The target is the plasmid stabilization system protein, or possibly one domain of it: MARIRWTNEAEKWLRDIHDYIAQDNPIAAQRVISAIYEKAQILKDFPEIGYKHRTEPEGEIRILLYGHYRIAYLIRDKDLIDILGIFHGVMEIDRYLR

The starting binder is a nanobody, numbered sequentially along its chain: QVQLQESGGGLVQAGGSLRLSCAASGTTRSFFAMGWYRQAPGKEREFVATITLGGITNYADSVKGRFTISRDNAKNTVYLQMNSLKPEDTAVYYCAVYKIYPTAETYWGQGTQVTVSS

This is the structural model for those sequences.
């Protein structure tokens, strides 16, 4: 099974999404963040379930959809997945991936 | 009713600096992200910079190192500090602000002209 590692950048995106929604609805904010985290766990069993975005020297970047959210992840050599960021569909992913 | 007011544009010599501001009115809540786009005559509108509520920034390659985006959440205002200006930076600069909850919405300013003379 693949091991999932959350990068500091991905955690910052989760925090921004949470804090923004929580201005109006703290319960919805927690629900959205929990759902994104749980959706990402599917990658342990199905690392290639997201669509291909691009290939980098360090691995393949894929996008897993969850509603309007896009979970960007990097499949490293074998059994390691880095979660790179969490984006809303109104934002262009290439601006934020490094 | 959200309204955006850009300011700080003008005419400047190459190598000079300008600071753009964009204040949002008609709401007291913060936006998920705020940013700047620009459009030169005969060209498509292009991305310049964005900043999120928590301070995550991104820049177009063409401005990286010369432009700095910042925001003041208490004033609902975003700034663009433009240094080492080039004639290629001449454009109308548009402020954009983004909401993502409960629905996604983008609001645009009317734009401010920046002209960089050589």
């Amino acid at each position: 099974m693949a091991r999932i590692r959350w990068t500091n950048e991905a955690e910052k995106w989760l925090r921004d999404i949470h804090d923004y929604i929580a201005q109006d609805n703290p319960i919805a904010a927690q629900r959205v963040i929990s759902a994104i985290y749980e959706k990402a766990q599917i990658l342990k069993d199905f690392p290639e379930i997201g669509y291909k975005h691009r290939t980098e020297p360090e691995g393949e970047i894929r996008i897993l959809l969850y509603g309007h959210y896009r979970i960007a992840y990097l499949i490293r050599d074998k059994d390691l997945i880095d979660i790179l960021g969490i984006f809303h569909g109104v934002m262009e992913i290439d601006r934020y991936l490094r | 009713q959200v309204q955006l007011q850009e300011s700080g544009g003008g005419l400047v010599q190459a190598g000079g600096s300008l600071r753009l501001s964009c204040a949002a009115s008609g709401t007291t809540r913060s936006f998920f992200a705020m940013g700047w786009y620009r459009q030169a005559p005969g060209k498509e509108r292009e991305f310049v910079a964005t900043i999120t509520l928590g301070g995550i920034t991104n820049y177009a390659d063409s401005v990286k190192g010369r432009f700095t985006i910042s925001r003041d959440n208490a004033k609902n205002t975003v700034y663009l500090q433009m240094n080492s200006l080039k004639p290629e930076d001449t454009a109308v600069y548009y402020c954009a602000v983004y909401k993502i909850y409960p629905t996604a919405e983008t609001y645009w300013g009317q734009g401010t002209q920046v002209t960089v003379s050589s």

All structures and binding changes here come from a model's predictions for each mutant, not from measurements.

Q: What happens when the binder takes K99M and Y101N in CDR3?

A: The mutant ranks far below the starting design, which remains the running best, and has no reliable pose. Lys99 only grazed target Tyr20, whereas Tyr101 lay against target Tyr20, Ile21, Asp24, Asn25 and Ala28. Losing that broad ring is the likelier cause, though the substitutions are not separated.

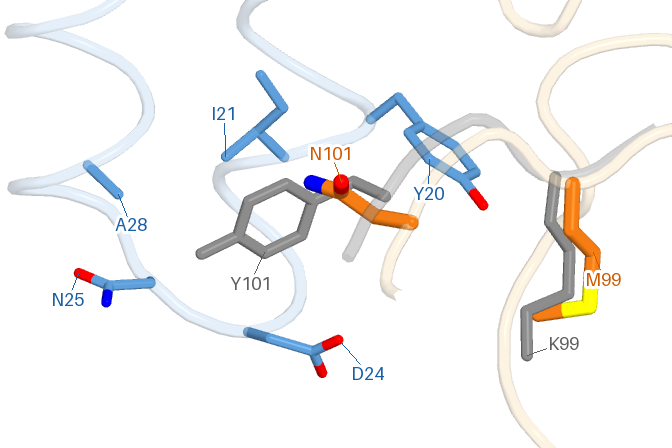
Y101N and K99M near target Tyr20, Ile21 and Asn25, with old side chains gray, new ones orange and target residues blue. Dashes in these pictures mark polar contacts in a single prediction; the text goes by what most predictions agree on, which may be fewer bonds.

Q: How does A33L in CDR1 fare?

A: It ranks higher and becomes the running best. Ala33 rested on target Met91, while leucine just brushes target Tyr96, which hardly explains the gain. The benefit may be indirect: binder Arg29 now packs against target Asp24, and binder Ile100 gains a backbone hydrogen bond to target Tyr20.

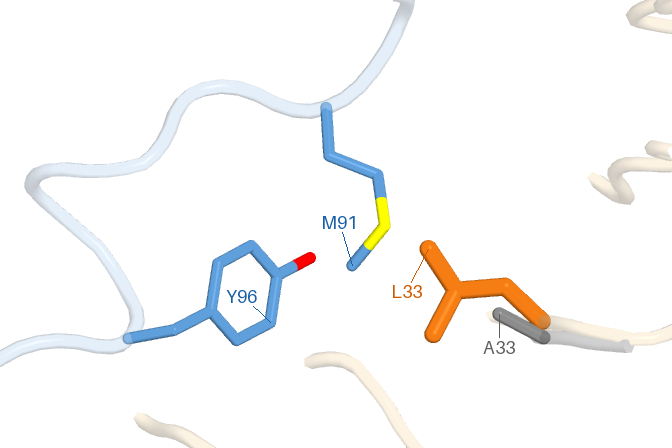
A33L beside target Met91 and Tyr96.

Q: What comes of F32L in CDR1 with Y98H in CDR3?

A: Predicted affinity is about unchanged, and neither is kept. Leu32 retains phenylalanine's contacts with target Asp16, Tyr20 and Met91 but loses Trp13 and Ile17. His98 gives up a faint touch on target Val90. A smaller hydrophobic residue seems tolerable at 32, at least in this pairing.

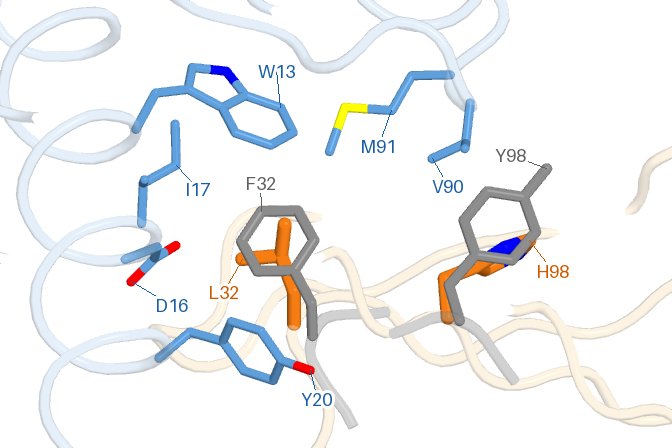
F32L and Y98H with target Trp13, Tyr20, Val90 and Met91.

Q: And R29W in CDR1 with I56V in CDR2?

A: This mutant is far less likely to bind, by the model, which cannot place it confidently. Tryptophan cannot reproduce Arg29's salt bridge to target Asp24, and valine is shorter than the isoleucine that lay on target Lys12 and Trp13. Either could be responsible, and both are dropped.

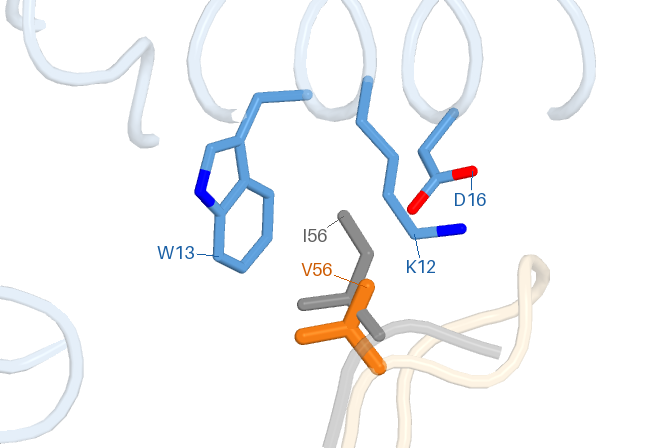
I56V near target Lys12, Trp13 and Asp16.

Q: What does I100V do in CDR3?

A: Predicted affinity decreases sharply, so isoleucine stays. Ile100 packed against target Tyr20 and His88 and hydrogen-bonded to Tyr20 through its backbone. Valine is only one carbon smaller, yet no dependable pose remains, suggesting that this spot needs to be filled closely.

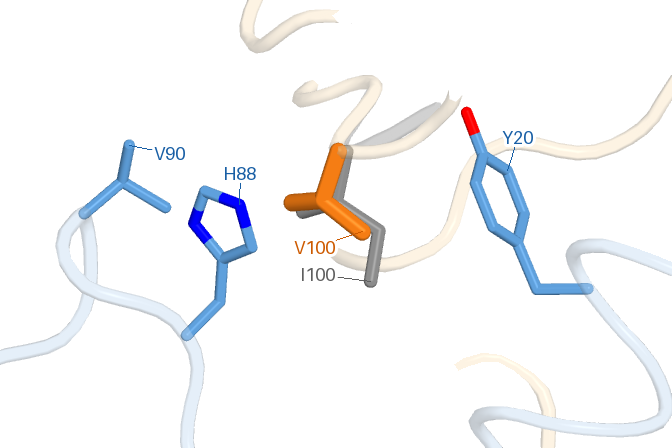
I100V among target Tyr20, His88 and Val90.

Q: How does the binder respond to F32E in CDR1 and I56L in CDR2?

A: It underperforms badly in silico, with no trustworthy pose, and both are discarded. Glutamate puts a negative charge where Phe32 met a largely hydrophobic patch, close to the target's acidic Asp16. That is a plausible cause, but leucine may also disturb the packing on target Lys12 and Trp13.

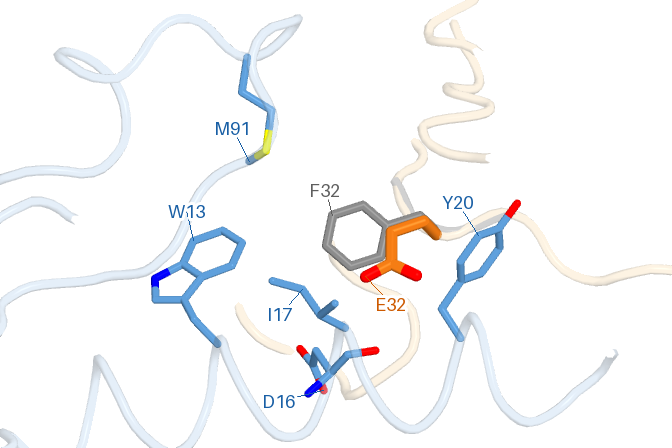
F32E, laid onto the earlier design's pose, with target Trp13, Asp16, Ile17, Tyr20 and Met91.

Q: What about L33I in CDR1?

A: The mutant ranks lower, and leucine is retained. Isoleucine trades the light touch on target Tyr96 for packing on target Met91, and binder Asn58 gains contact with target Arg95. These contacts do not explain the decline; perhaps branching next to the backbone suits this position less well.

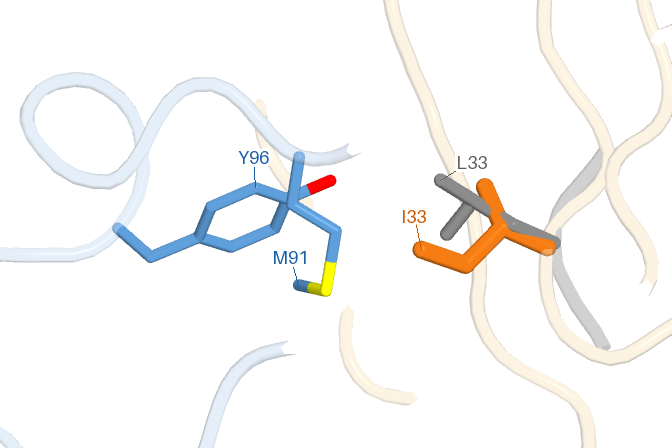
L33I beside target Met91 and Tyr96.

Q: What follows from G54L and I56R, both in CDR2?

A: Predicted affinity increases, and both enter the running best. Leu54 keeps glycine's backbone hydrogen bond to target Asp16 and adds packing on target Arg15 and Asp16. Arg56 leaves target Trp13 but still lies along Lys12, and its positive tip forms a salt bridge with target Glu9. Binder Leu33 also settles onto target Met91. Added surface and charge pairing may each contribute.

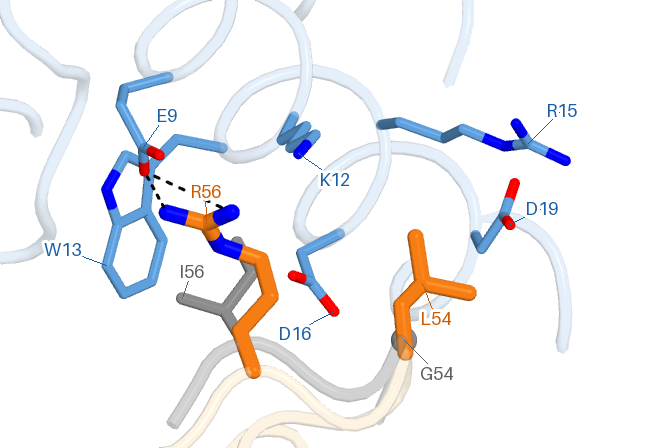
G54L and I56R with target Glu9, Lys12, Arg15 and Asp16.

Q: How does I100G in CDR3 compare with the running best?

A: It ranks far lower and is set aside, with no convincing pose. Glycine removes the side chain that met target Tyr20 and His88, and probably loosens the loop. As with valine, the result suggests that isoleucine's full bulk matters.

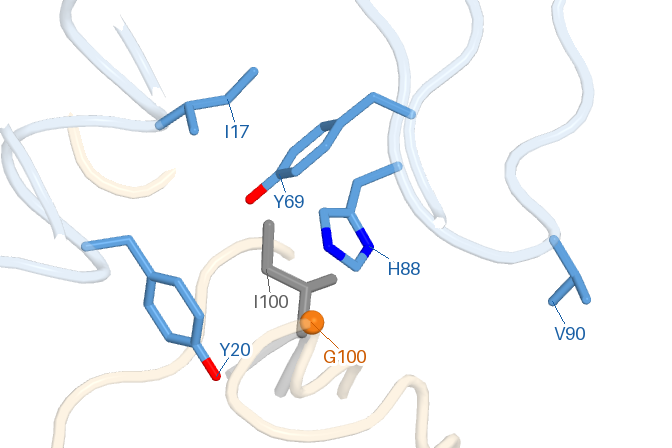
I100G near target Tyr20, Tyr69 and His88.

Q: What is the effect of S30R in CDR1 with T50Y in CDR2?

A: Predicted affinity decreases steeply, and the pair is rejected. Arg30 keeps serine's backbone hydrogen bond to target Gln23 and adds packing there. Tyr50 replaces threonine's hydrogen bond to target Tyr96 with packing on target Trp13 and Tyr96. Some new contacts appear elsewhere, but binder Tyr37 loses its hydrogen bond to target Arg95, and binder Asn58 leaves Tyr96. The bulky ring may be crowding its neighbours.

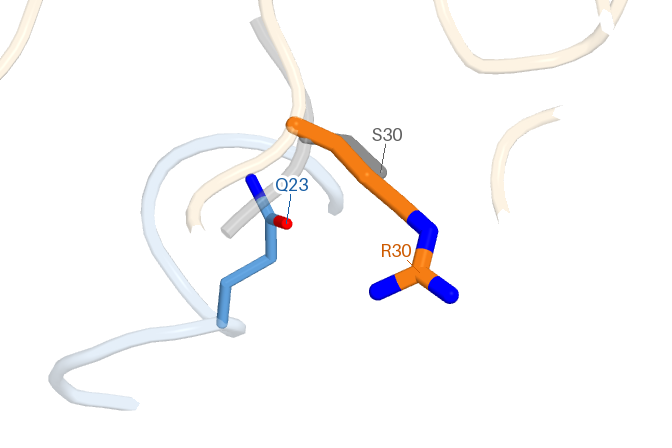
S30R beside target Gln23.

Q: Where do I100V and Y101F leave CDR3?

A: The mutant is much less likely to bind, by the model, so the running best stands. No reliable pose emerges. Phenylalanine preserves the ring that lay on target Tyr20, Ile21 and Ala28, but I100V already caused a large drop alone, so little can be learned about tyrosine's hydroxyl.

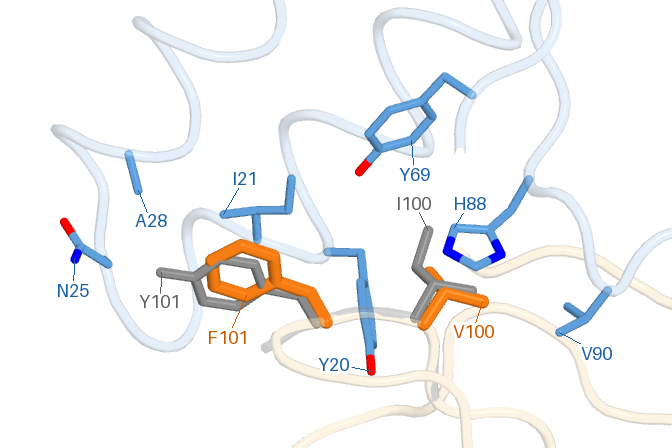
I100V and Y101F with target Tyr20, Ile21, Ala28 and His88.

Q: How do L54I and R56L in CDR2 perform?

A: They underperform in silico by a wide margin and are not kept. Ile54 makes the same contacts with target Arg15 and Asp16 as leucine. Leu56 packs on target Lys12 and Trp13 but forfeits the salt bridge to Glu9, and binder Leu33 slips off target Met91. The lost charge pair may matter, though isoleucine's shape at 54 could too.

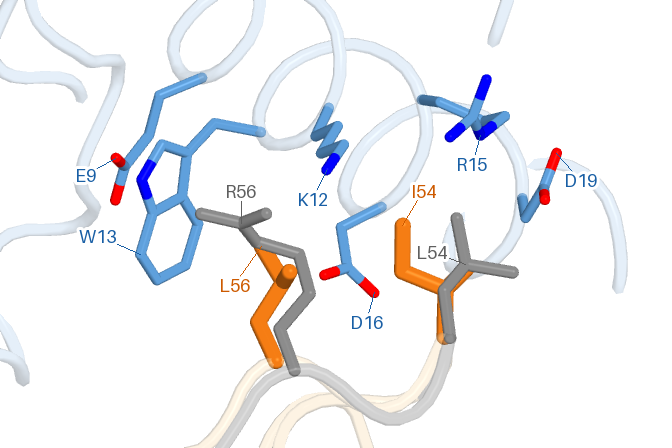
L54I and R56L with target Glu9, Lys12, Trp13, Arg15 and Asp16.

Q: What does Y101P bring to CDR3?

A: A large decrease in predicted affinity, so tyrosine stays. Proline still touches target Tyr20 but loses Ile21 and Ala28. Lacking an amide hydrogen and constraining the loop, it also loses the backbone hydrogen bond to Tyr20. New contacts from binder Tyr98 to target His88 and Met91 apparently cannot compensate.

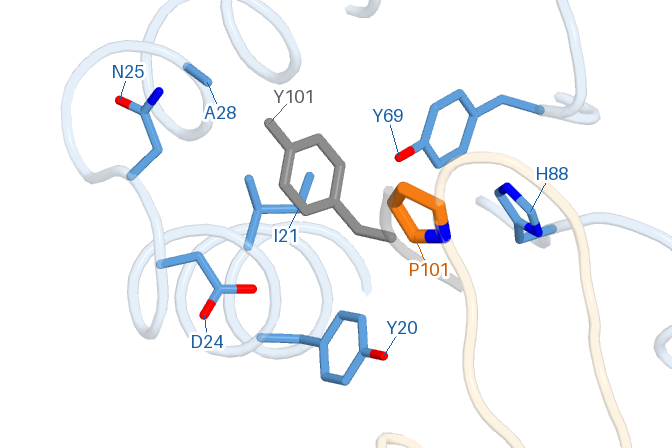
Y101P near target Tyr20, Ile21 and Ala28.

Q: What happens with R29N in CDR1 and K99M in CDR3?

A: The mutant ranks about level with the running best, which stays. Asn29 abandons arginine's hydrogen bonds to target Tyr20 and salt bridge to target Asp24, while Met99 grazes Tyr20 just as lysine did. That salt bridge therefore looks dispensable here, and the tolerance of K99M points toward Y101N in the earlier drop.

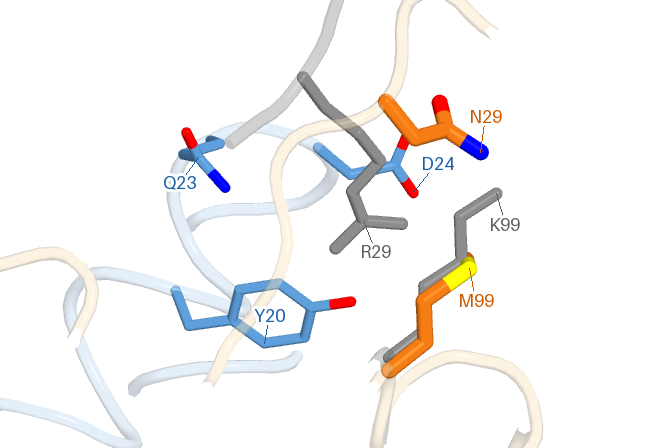
R29N and K99M with target Tyr20, Gln23 and Asp24.

Q: And R29K in CDR1 with R56Q in CDR2?

A: Predicted affinity holds roughly steady, and neither is adopted. Lys29 keeps the salt bridge to target Asp24 but leaves Tyr20. Gln56 loses target Glu9, yet packs on target Lys12 and Trp13 and hydrogen-bonds to Asp16. A long polar side chain thus seems able to serve at 56 without a charge.

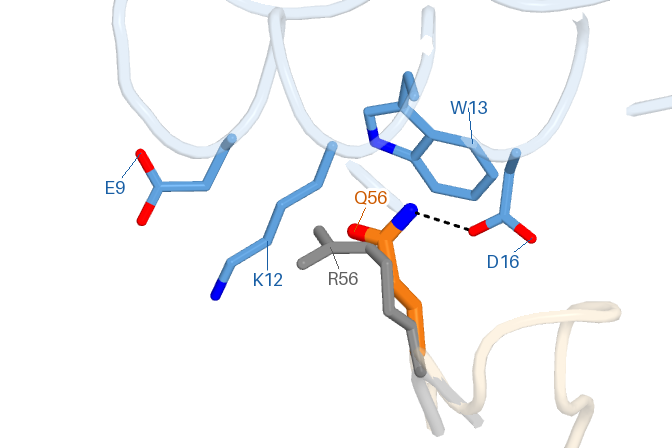
R56Q with target Glu9, Lys12, Trp13 and Asp16.

Q: What results from S30R in CDR1 with N58Y in CDR2?

A: The mutant strongly outperforms the running best in silico, and both are kept. Arg30 again adds packing on target Gln23. Where Asn58 touched only target Tyr96, tyrosine meets both Trp13 and Tyr96, giving two aromatic residues an aromatic partner. Because S30R appears in both a large loss and a large gain, the contrast suggests that a ring fits at 58 far better than at 50, although Arg30's own share is unknown.

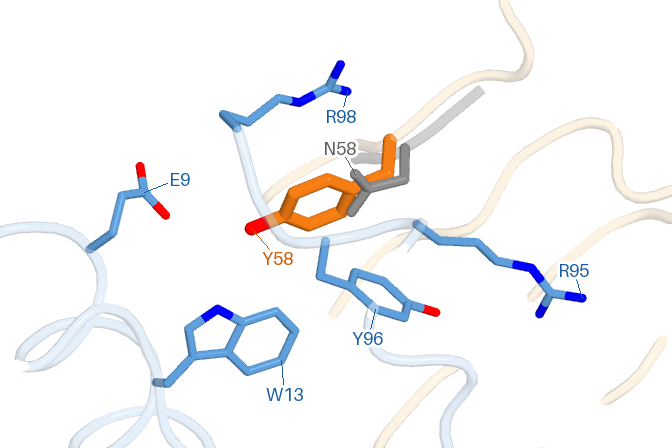
N58Y with target Trp13, Arg95 and Tyr96.

The best design overall carries S30R, A33L, G54L, I56R and N58Y, and ranks far above the start with a confidently predicted interface: QVQLQESGGGLVQAGGSLRLSCAASGTTRRFFLMGWYRQAPGKEREFVATITLLGRTYYADSVKGRFTISRDNAKNTVYLQMNSLKPEDTAVYYCAVYKIYPTAETYWGQGTQVTVSS

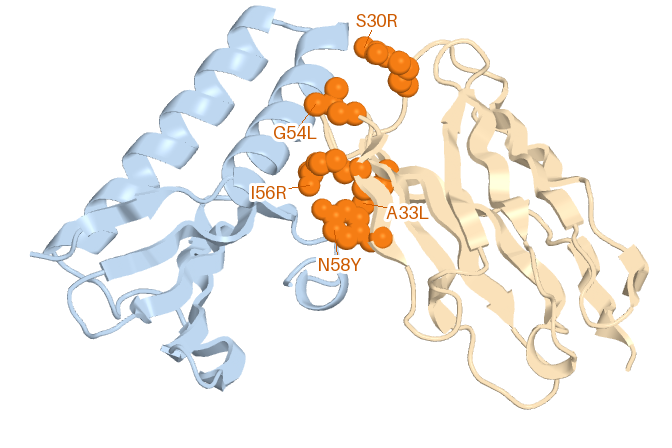
The final complex, with the target pale blue, the binder pale orange and side chains that differ from the start as orange spheres.

The predictions favor a binder that covers the target's helical face from Glu9 to Asp24, along with His88, Met91, Arg95 and Tyr96. Around target Tyr20, they favor isoleucine at binder position 100, tyrosine at 101 and a hydrophobic residue at 32. Leucine is preferred at 33, near target Met91.

In CDR2, the favored combination is a small hydrogen-bonding threonine at 50, leucine at 54 against target Arg15 and Asp16, a long polar residue such as arginine at 56, and tyrosine at 58 against target Trp13 and Tyr96. Arginine at 30, on target Gln23, accompanies these, while 29 tolerates lysine or asparagine in the pairs tried.

The clearest things to avoid are a smaller residue at 100, proline at 101 and isoleucine at 33. Glutamate at 32, tyrosine at 50, tryptophan at 29, asparagine at 101, isoleucine at 54 and valine or leucine at 56 are also suspect, but each was seen only alongside another substitution.